Q: The target is a rubredoxin-like domain-containing protein from Flavonifractor sp. An306.

Target sequence: MVLVCDHCHFLFSSAAQPEQCPDCGKMAVRAATEEEVREFEQNNQERSPWEIVHVPDFGQAVMNRPDYFTFDLPISAFDLPDDIVMEVSVDYTRSEEQPIYLANVWARVKDSDSKHFLFSPAIPADEDAARCIVEYLNEDDKFKRLMECFALDVARSFE

Starting binder: SRKKYYQQIFEYYYENYPEDFEDVFGEYTLDELLDLSADEQNDLLDDYYKKYSQHRIDVHDALN

Folding the sequences together gives this model.
């Protein structure tokens, strides 16, 4: 069913109505009206799965060491049937010579012992490194394809 | 199966990228690679993808 938060106006789809908005955390979730359902459906026709996946609050996720953060990416983003969550890990440095981050990108099944290398992009630098890097990855075809390949490997490991 | 799937991956790199295969896996024959544990195989593939990340995409395109 399609749902909306009255506080932040986030439109989303869920099998069950949560008490808290998945975007802002407020207890303001209600069923969407027919007009809001049409808006949600129009938005989804124009967006890739990557644009629907929430980017975590990196301020909380990266505080255990500098120049490192993680975010979650559910395997269902690739139309694979499971509740498996993949964890993407990024370590990075700011280049001294150019306005770029040099990053290493890894993935694993969340809470597993093994993470696997994906690639090492050079990303145009901005003030908020974690947000800048995730926004870049959300638009990067190589990252999207590598994550798709990794998700398929994960799915085949459970067959 | 997982074993058969990994066999297809290593065979693909062996047949299609022999120089790159030798660069990373050269101390092993193909049969020796296929007999390694899953953890050992994954460690070697991580080393391979640090140099040849595009090949992960290429093999998935070829097998699917």
């Amino acid at each position: 069913m399609v749902l909306v938060c009255d506080h932040c106006h986030f439109l989303f789809s869920s099998a069950a109505q949560p008490e808290q908005c998945p975007d802002c955390g407020k207890m303001a979730v209600r069923a969407a009206t027919e007009e809001e359902v049409r808006e949600f459906e129009q938005n989804n026709q124009e967006r890739s799965p990557w644009e629907i996946v929430h980017v975590p609050d990196f301020g909380q996720a990266v505080m255990n060491r500098p120049d490192y953060f993680t975010f979650d990416l559910p395997i269902s983003a690739f139309d694979l049937p499971d509740d498996i969550v993949m964890e993407v890990s990024v370590d990075y440095t700011r280049s001294e010579e150019q306005p770029i981050y040099l990053a290493n990108v890894w993935a694993r099944v969340k809470d597993s012992d093994s993470k696997h290398f994906l690639f090492s992009p050079a990303i145009p630098a901005d003030e908020d490194a974690a947000r800048c890097i995730v926004e870049y990855l959300n638009e990067d075809d190589k990252f999207k394809r590598l994550m798709e390949c990794f998700a398929l490997d994960v799915a085949r490991s459970f067959e | 199966s997982r074993k058969k799937y990994y066999q297809q991956i290593f065979e693909y790199y062996y047949e299609n990228y022999p120089e790159d295969f030798e660069d990373v896996f050269g101390e092993y024959t193909l049969d020796e690679l296929l007999d390694l544990s899953a953890d050992e195989q994954n460690d070697l593939l991580d080393d391979y993808y640090k140099k040849y990340s595009q090949h992960r995409i290429d093999v998935h395109d070829a097998l699917n």

A: All structures and effects on binding here are computed predictions, not measurements.

Q: The first candidate is K50->S, in the binder's fourth helix. The lysine rests against the target's W106 and F117. What happens?

A: Predicted binding is about unchanged, so the starting design remains the current lead. Serine keeps F117 but loses W106, and the binder's D46 trades a hydrogen bond to the F117 backbone for one to target H116. The W106 contact seems dispensable here.

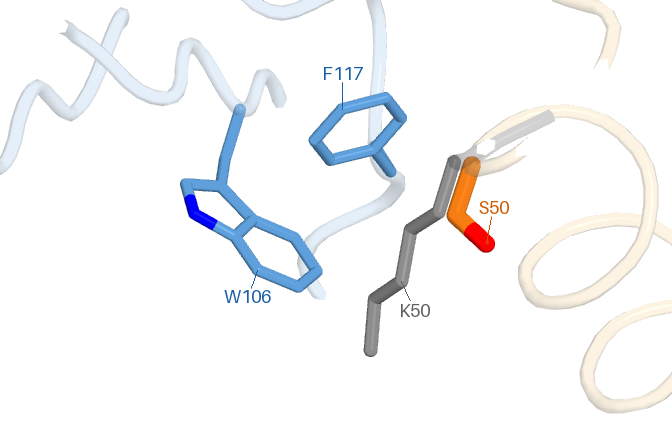
K50->S beside target W106 and F117, with the old side chain gray, the new one orange and target residues blue. Dashes in these pictures mark polar contacts in a single prediction; a bond that most other predictions lack is treated as absent in the text.

Q: What about S53->P, in the fifth helix? The serine touches target F119 and hydrogen-bonds to K142.

A: This is a poorer predicted binder, with no reliable placement on the target. Proline has no hydroxyl to offer K142 and may also distort the helix.

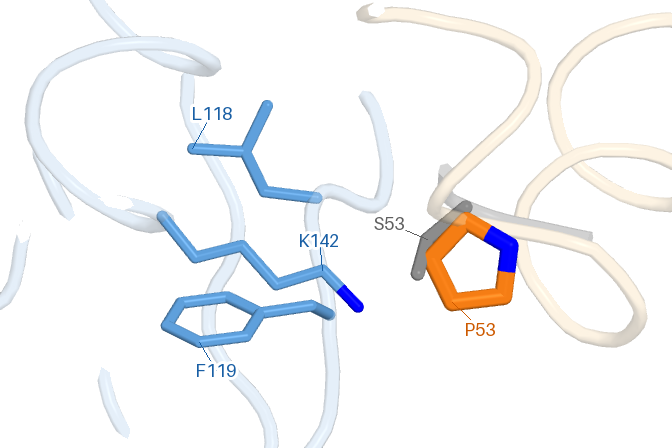
S53->P overlaid on the earlier pose, with target L118, F119 and K142.

Q: N42, in the binder's fourth helix, lies against target H116. How does N42->L fare?

A: The modelled interaction gets weaker, and the binder's position becomes uncertain. A longer, purely hydrophobic side chain may be a poor neighbor for the histidine.

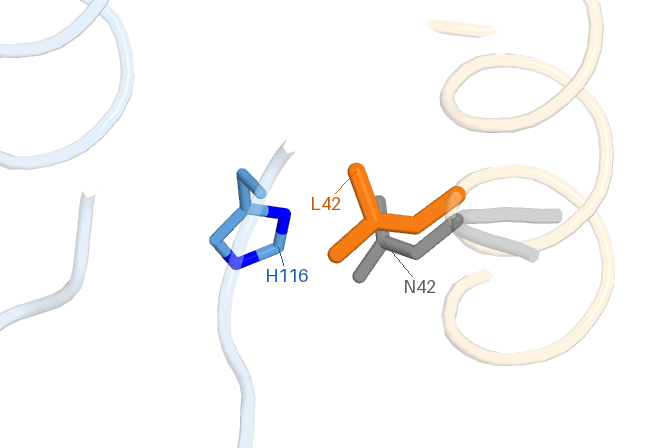
N42->L next to target H116.

Q: H60, in the fifth helix, meets C149, L152 and D153 on a target helix and hydrogen-bonds to D153. And H60->L?

A: Predicted binding falls sharply, leaving no trustworthy pose. Leucine could suit the nonpolar C149 and L152, but it cannot hydrogen-bond to the aspartate, which is probably the costly part.

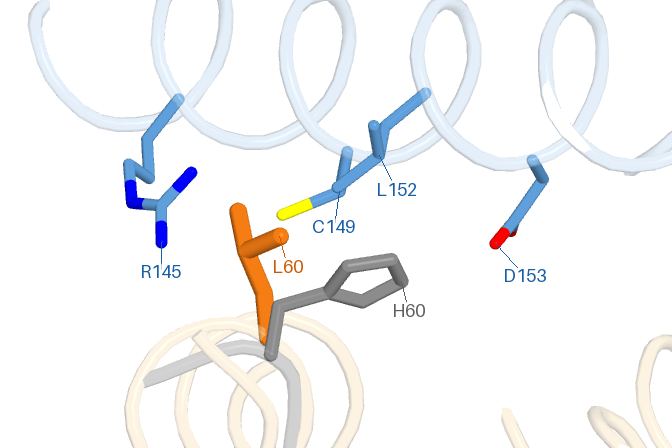
H60->L overlaid on the earlier pose, with target C149, L152 and D153.

Q: One helical turn earlier, the binder's R56 lies against target L146 and C149 and forms a salt bridge with D153. What does R56->V do?

A: It makes a much poorer predicted binder that finds no clear docking position. Arginine offers both a hydrocarbon stem for packing and a charged tip, and valine presumably lacks the reach as well as the charge.

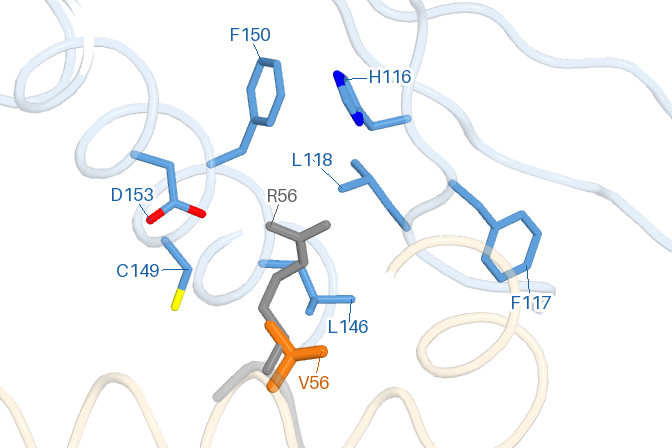
R56->V overlaid on the earlier pose, with target L146, C149 and D153.

Q: R2, in the binder's first helix, only grazes target S157. How about R2->K?

A: The modelled interaction weakens, and the pose is no longer dependable. The charge is preserved and the old contact is marginal, so the contacts don't explain this.

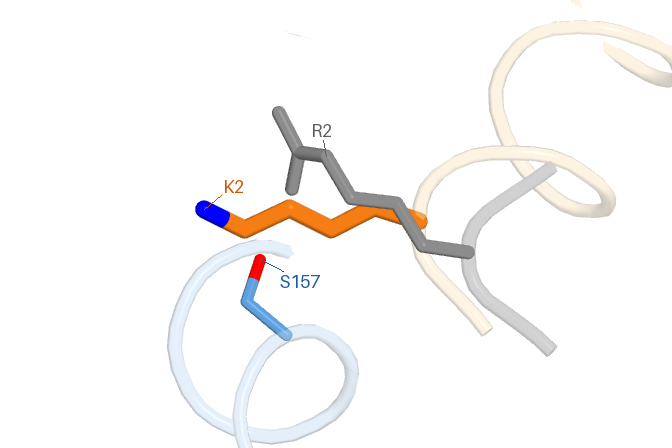
R2->K overlaid on the earlier pose, near target S157.

Q: D46, in the fourth helix, hydrogen-bonds to the backbone of F117 on a target strand. What comes of D46->N?

A: This candidate is a better predicted binder and becomes the current lead. Asparagine hydrogen-bonds to the backbone of both K115 and F117 and sits against W106, H116 and F117, while the binder's N42 stops packing against H116. An amide can donate hydrogen bonds as well as accept them, which likely suits exposed backbone better than a carboxylate does.

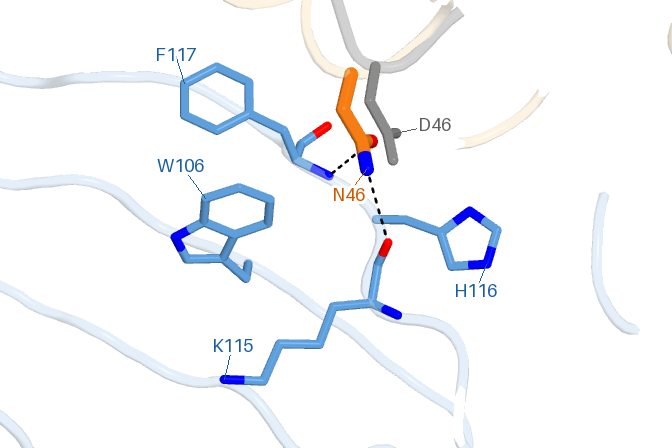
D46->N with target W106, K115, H116 and F117.

Q: In the current lead, Y49 of the fourth helix just brushes target F117. What follows from Y49->W?

A: The modelled interaction gets far weaker, with no convincing pose. The larger ring may not fit, though such a light contact offers little explanation.

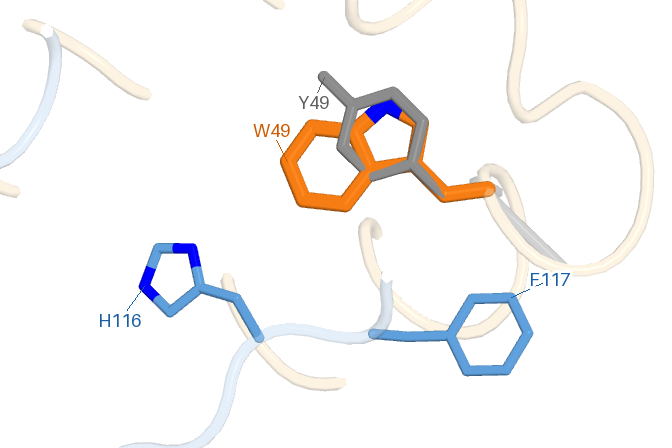
Y49->W near target H116 and F117.

Q: Y5, in the binder's first helix, leans on target D153 and R156 and hydrogen-bonds to D153. What about Y5->F?

A: Predicted binding holds about level, and the current lead stays. Phenylalanine keeps the packing without the hydrogen bond, suggesting that the tyrosine's hydroxyl adds little in this design.

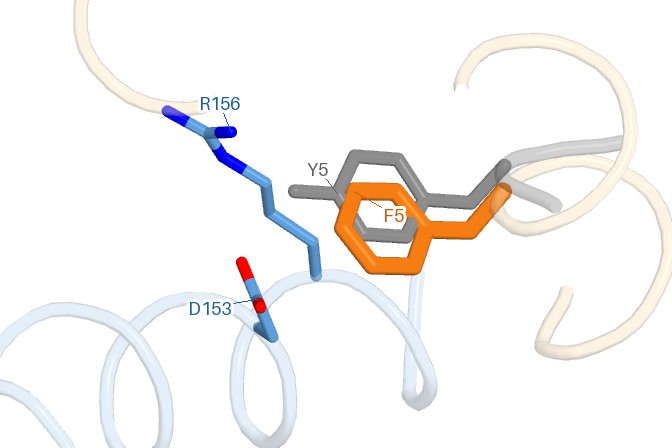
Y5->F with target D153 and R156, the old binder overlaid on the new pose.

Q: The binder's N42 now hydrogen-bonds to target H116 and the K115 backbone. How does N42->F turn out?

A: It is a far poorer predicted binder, and its placement is unresolved. Taken with leucine, this suggests that large hydrophobic groups are unwelcome beside this polar stretch of the target.

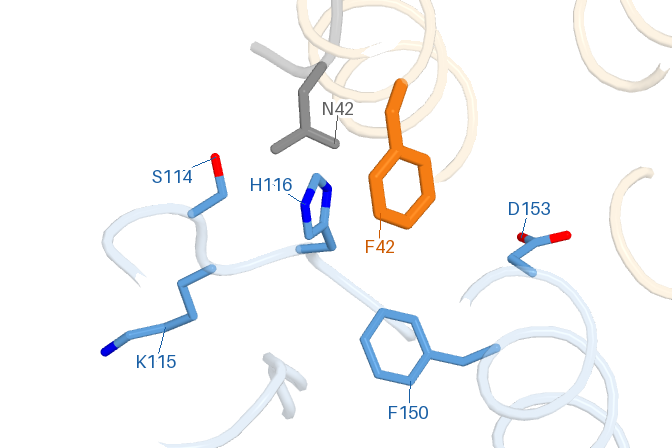
N42->F with target S114, K115 and H116.

Q: And Y5->N, replacing the tyrosine that contacts target D153 and R156 and hydrogen-bonds to the former?

A: The modelled interaction gets much stronger, making this the current lead. Asparagine keeps a hydrogen bond to D153 but gives up the ring's packing, and the binder's S1 gains a backbone-to-backbone hydrogen bond with E159, the target's last residue. A shorter polar side chain may let the start of the binder settle closer.

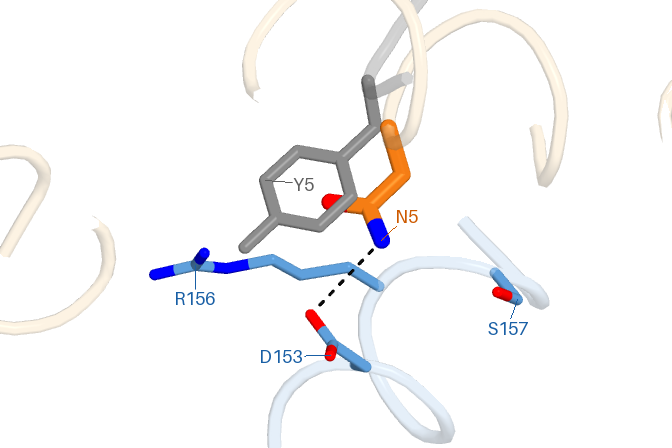
Y5->N with target D153, R156 and S157.

Q: The binder's R56 now contacts target L118, L146 and C149, hydrogen-bonds to the F117 backbone and pairs with D153. What does R56->P give?

A: A much poorer predicted binder, without a credible pose. Like valine, proline cannot span the target's strand and helix or supply a charge, and it probably disrupts the binder's helix too.

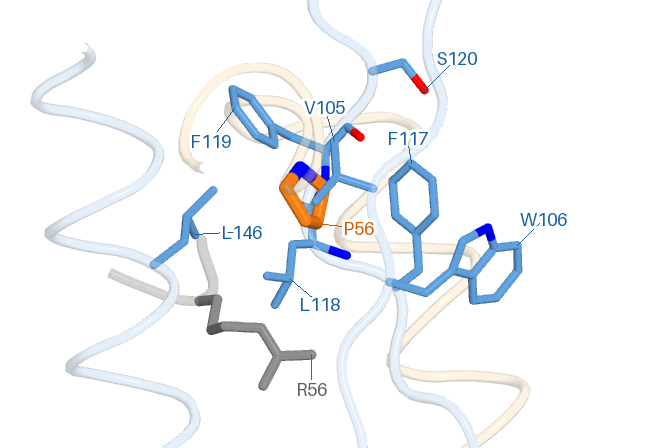
R56->P overlaid on the earlier pose, with target F117, L118 and L146.

Q: The binder's K50 still rests on target W106 and F117. How does K50->L compare?

A: The modelled interaction becomes much weaker. Leucine keeps F117 and loses W106, and the binder's R2 loses a hydrogen bond to target S114. Serine also loses W106, in the starting design, with no clear penalty, so that loss alone is an unlikely cause. Leucine's branched, nonpolar bulk may fit badly here.

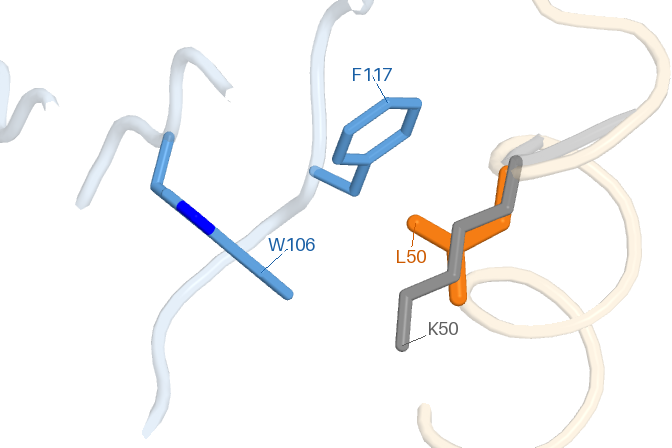
K50->L beside target W106 and F117.

Q: What about N42->T, where the asparagine hydrogen-bonds to target H116 and the K115 backbone?

A: Predicted binding improves, and this candidate takes over as the current lead. Threonine only skims S114, K115 and H116. Elsewhere, the binder's N5 gains contact with target R156, while R2 loses its bond to S114 and N46 its contact with W106. The contacts don't readily explain the gain, but a compact polar residue may simply fit best, consistent with the leucine and phenylalanine results.

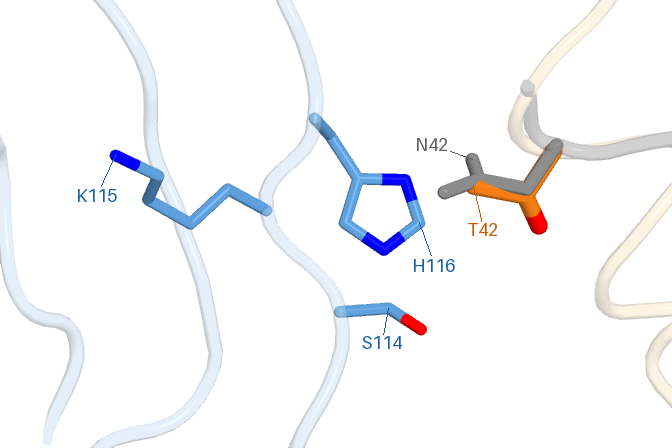
N42->T with target S114, K115 and H116.

Q: The binder's N5 now hydrogen-bonds to target D153 and touches R156. What happens with N5->F?

A: The candidate is a far poorer predicted binder. The ring lies against D153 and R156 but makes no hydrogen bond. Packing apparently cannot substitute for a small polar group beside these charged residues.

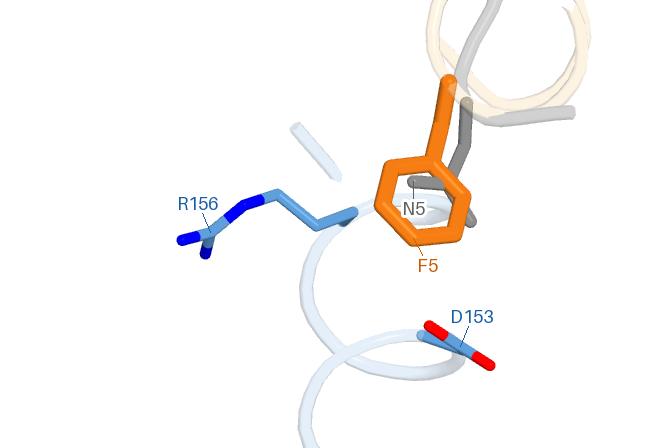
N5->F with target D153 and R156.

Q: And N5->Y, replacing that same asparagine beside D153 and R156?

A: The modelled interaction gets weaker, though less so than with phenylalanine. Tyrosine touches D153 and hydrogen-bonds to it, but the R156 contact and the backbone bond from binder S1 to target E159 disappear. The hydroxyl may soften the loss, yet since the two rings fare alike earlier, bulk looks like the main problem.

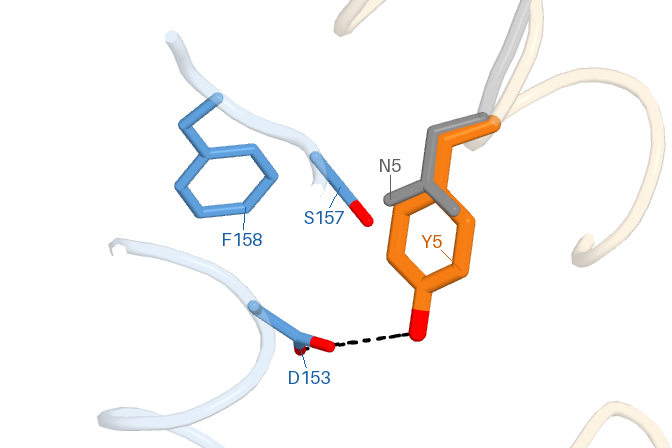
N5->Y with target D153, S157 and F158, the old binder overlaid on the new pose.

Q: D61, in the binder's fifth helix, forms a salt bridge with target R145. What is the effect of D61->P?

A: Predicted binding drops steeply, and no pose is well supported. Proline removes the charge and probably breaks the helix next to H60, and this mutation cannot separate those effects.

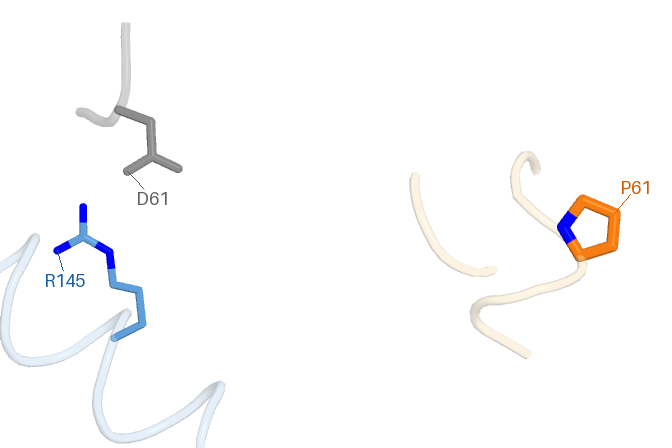
D61->P overlaid on the earlier pose, with target R145.

Q: The binder's Y49 makes only faint contact with target F117. How does Y49->A do?

A: It is a much poorer predicted binder, with its position left in doubt. Since both enlarging and shrinking this residue are costly, tyrosine may help hold the binder's own shape, a role that its target contacts would not reveal.

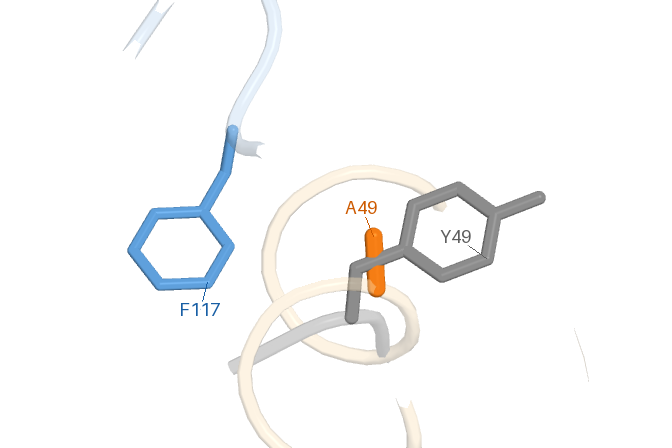
Y49->A overlaid on the earlier pose, with target F117.

Q: Which design is best overall?

A: The one carrying D46->N, Y5->N and N42->T. It is a far better predicted binder than the start, with a confidently modelled interface.

Final binder: SRKKNYQQIFEYYYENYPEDFEDVFGEYTLDELLDLSADEQTDLLNDYYKKYSQHRIDVHDALN

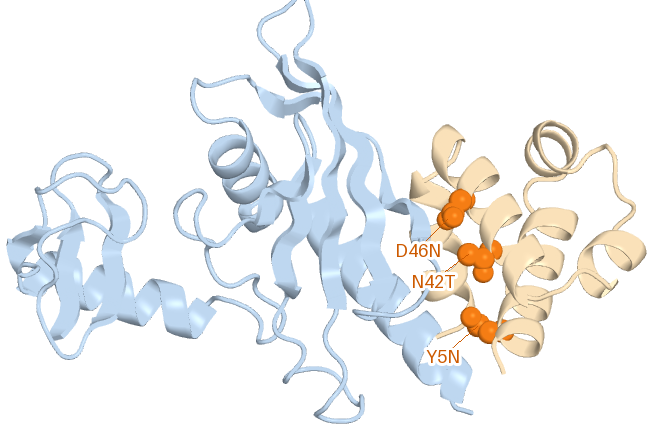
The final complex, with the target pale blue, the binder pale orange and the side chains that differ from the start as orange spheres.

Q: What does this target want from a binder?

A: The predictions favor a binder that engages both the target's strand around F117 and its helical face from K142 to R156. On the strand side, they favor an amide at binder position 46 to hydrogen-bond with the backbone, a compact polar threonine at 42, and lysine at 50, where serine also seems tolerated.

Along the helical face, target D153 is the hub, served by a small amide at binder position 5, a long, positive arginine at 56 and a hydrogen-bonding histidine at 60. The binder's S53 and D61 supply polar partners for target K142 and R145. Its I57, never varied, gives hydrophobic contact with R145 and L146, and its S1 backbone pairs with E159.

The predictions also favor keeping the binder's R2 and Y49, despite their light contacts. They argue against aromatic rings at 5, large hydrophobic residues at 42, leucine at 50 or 60, valine at 56, and proline at 53, 56 or 61.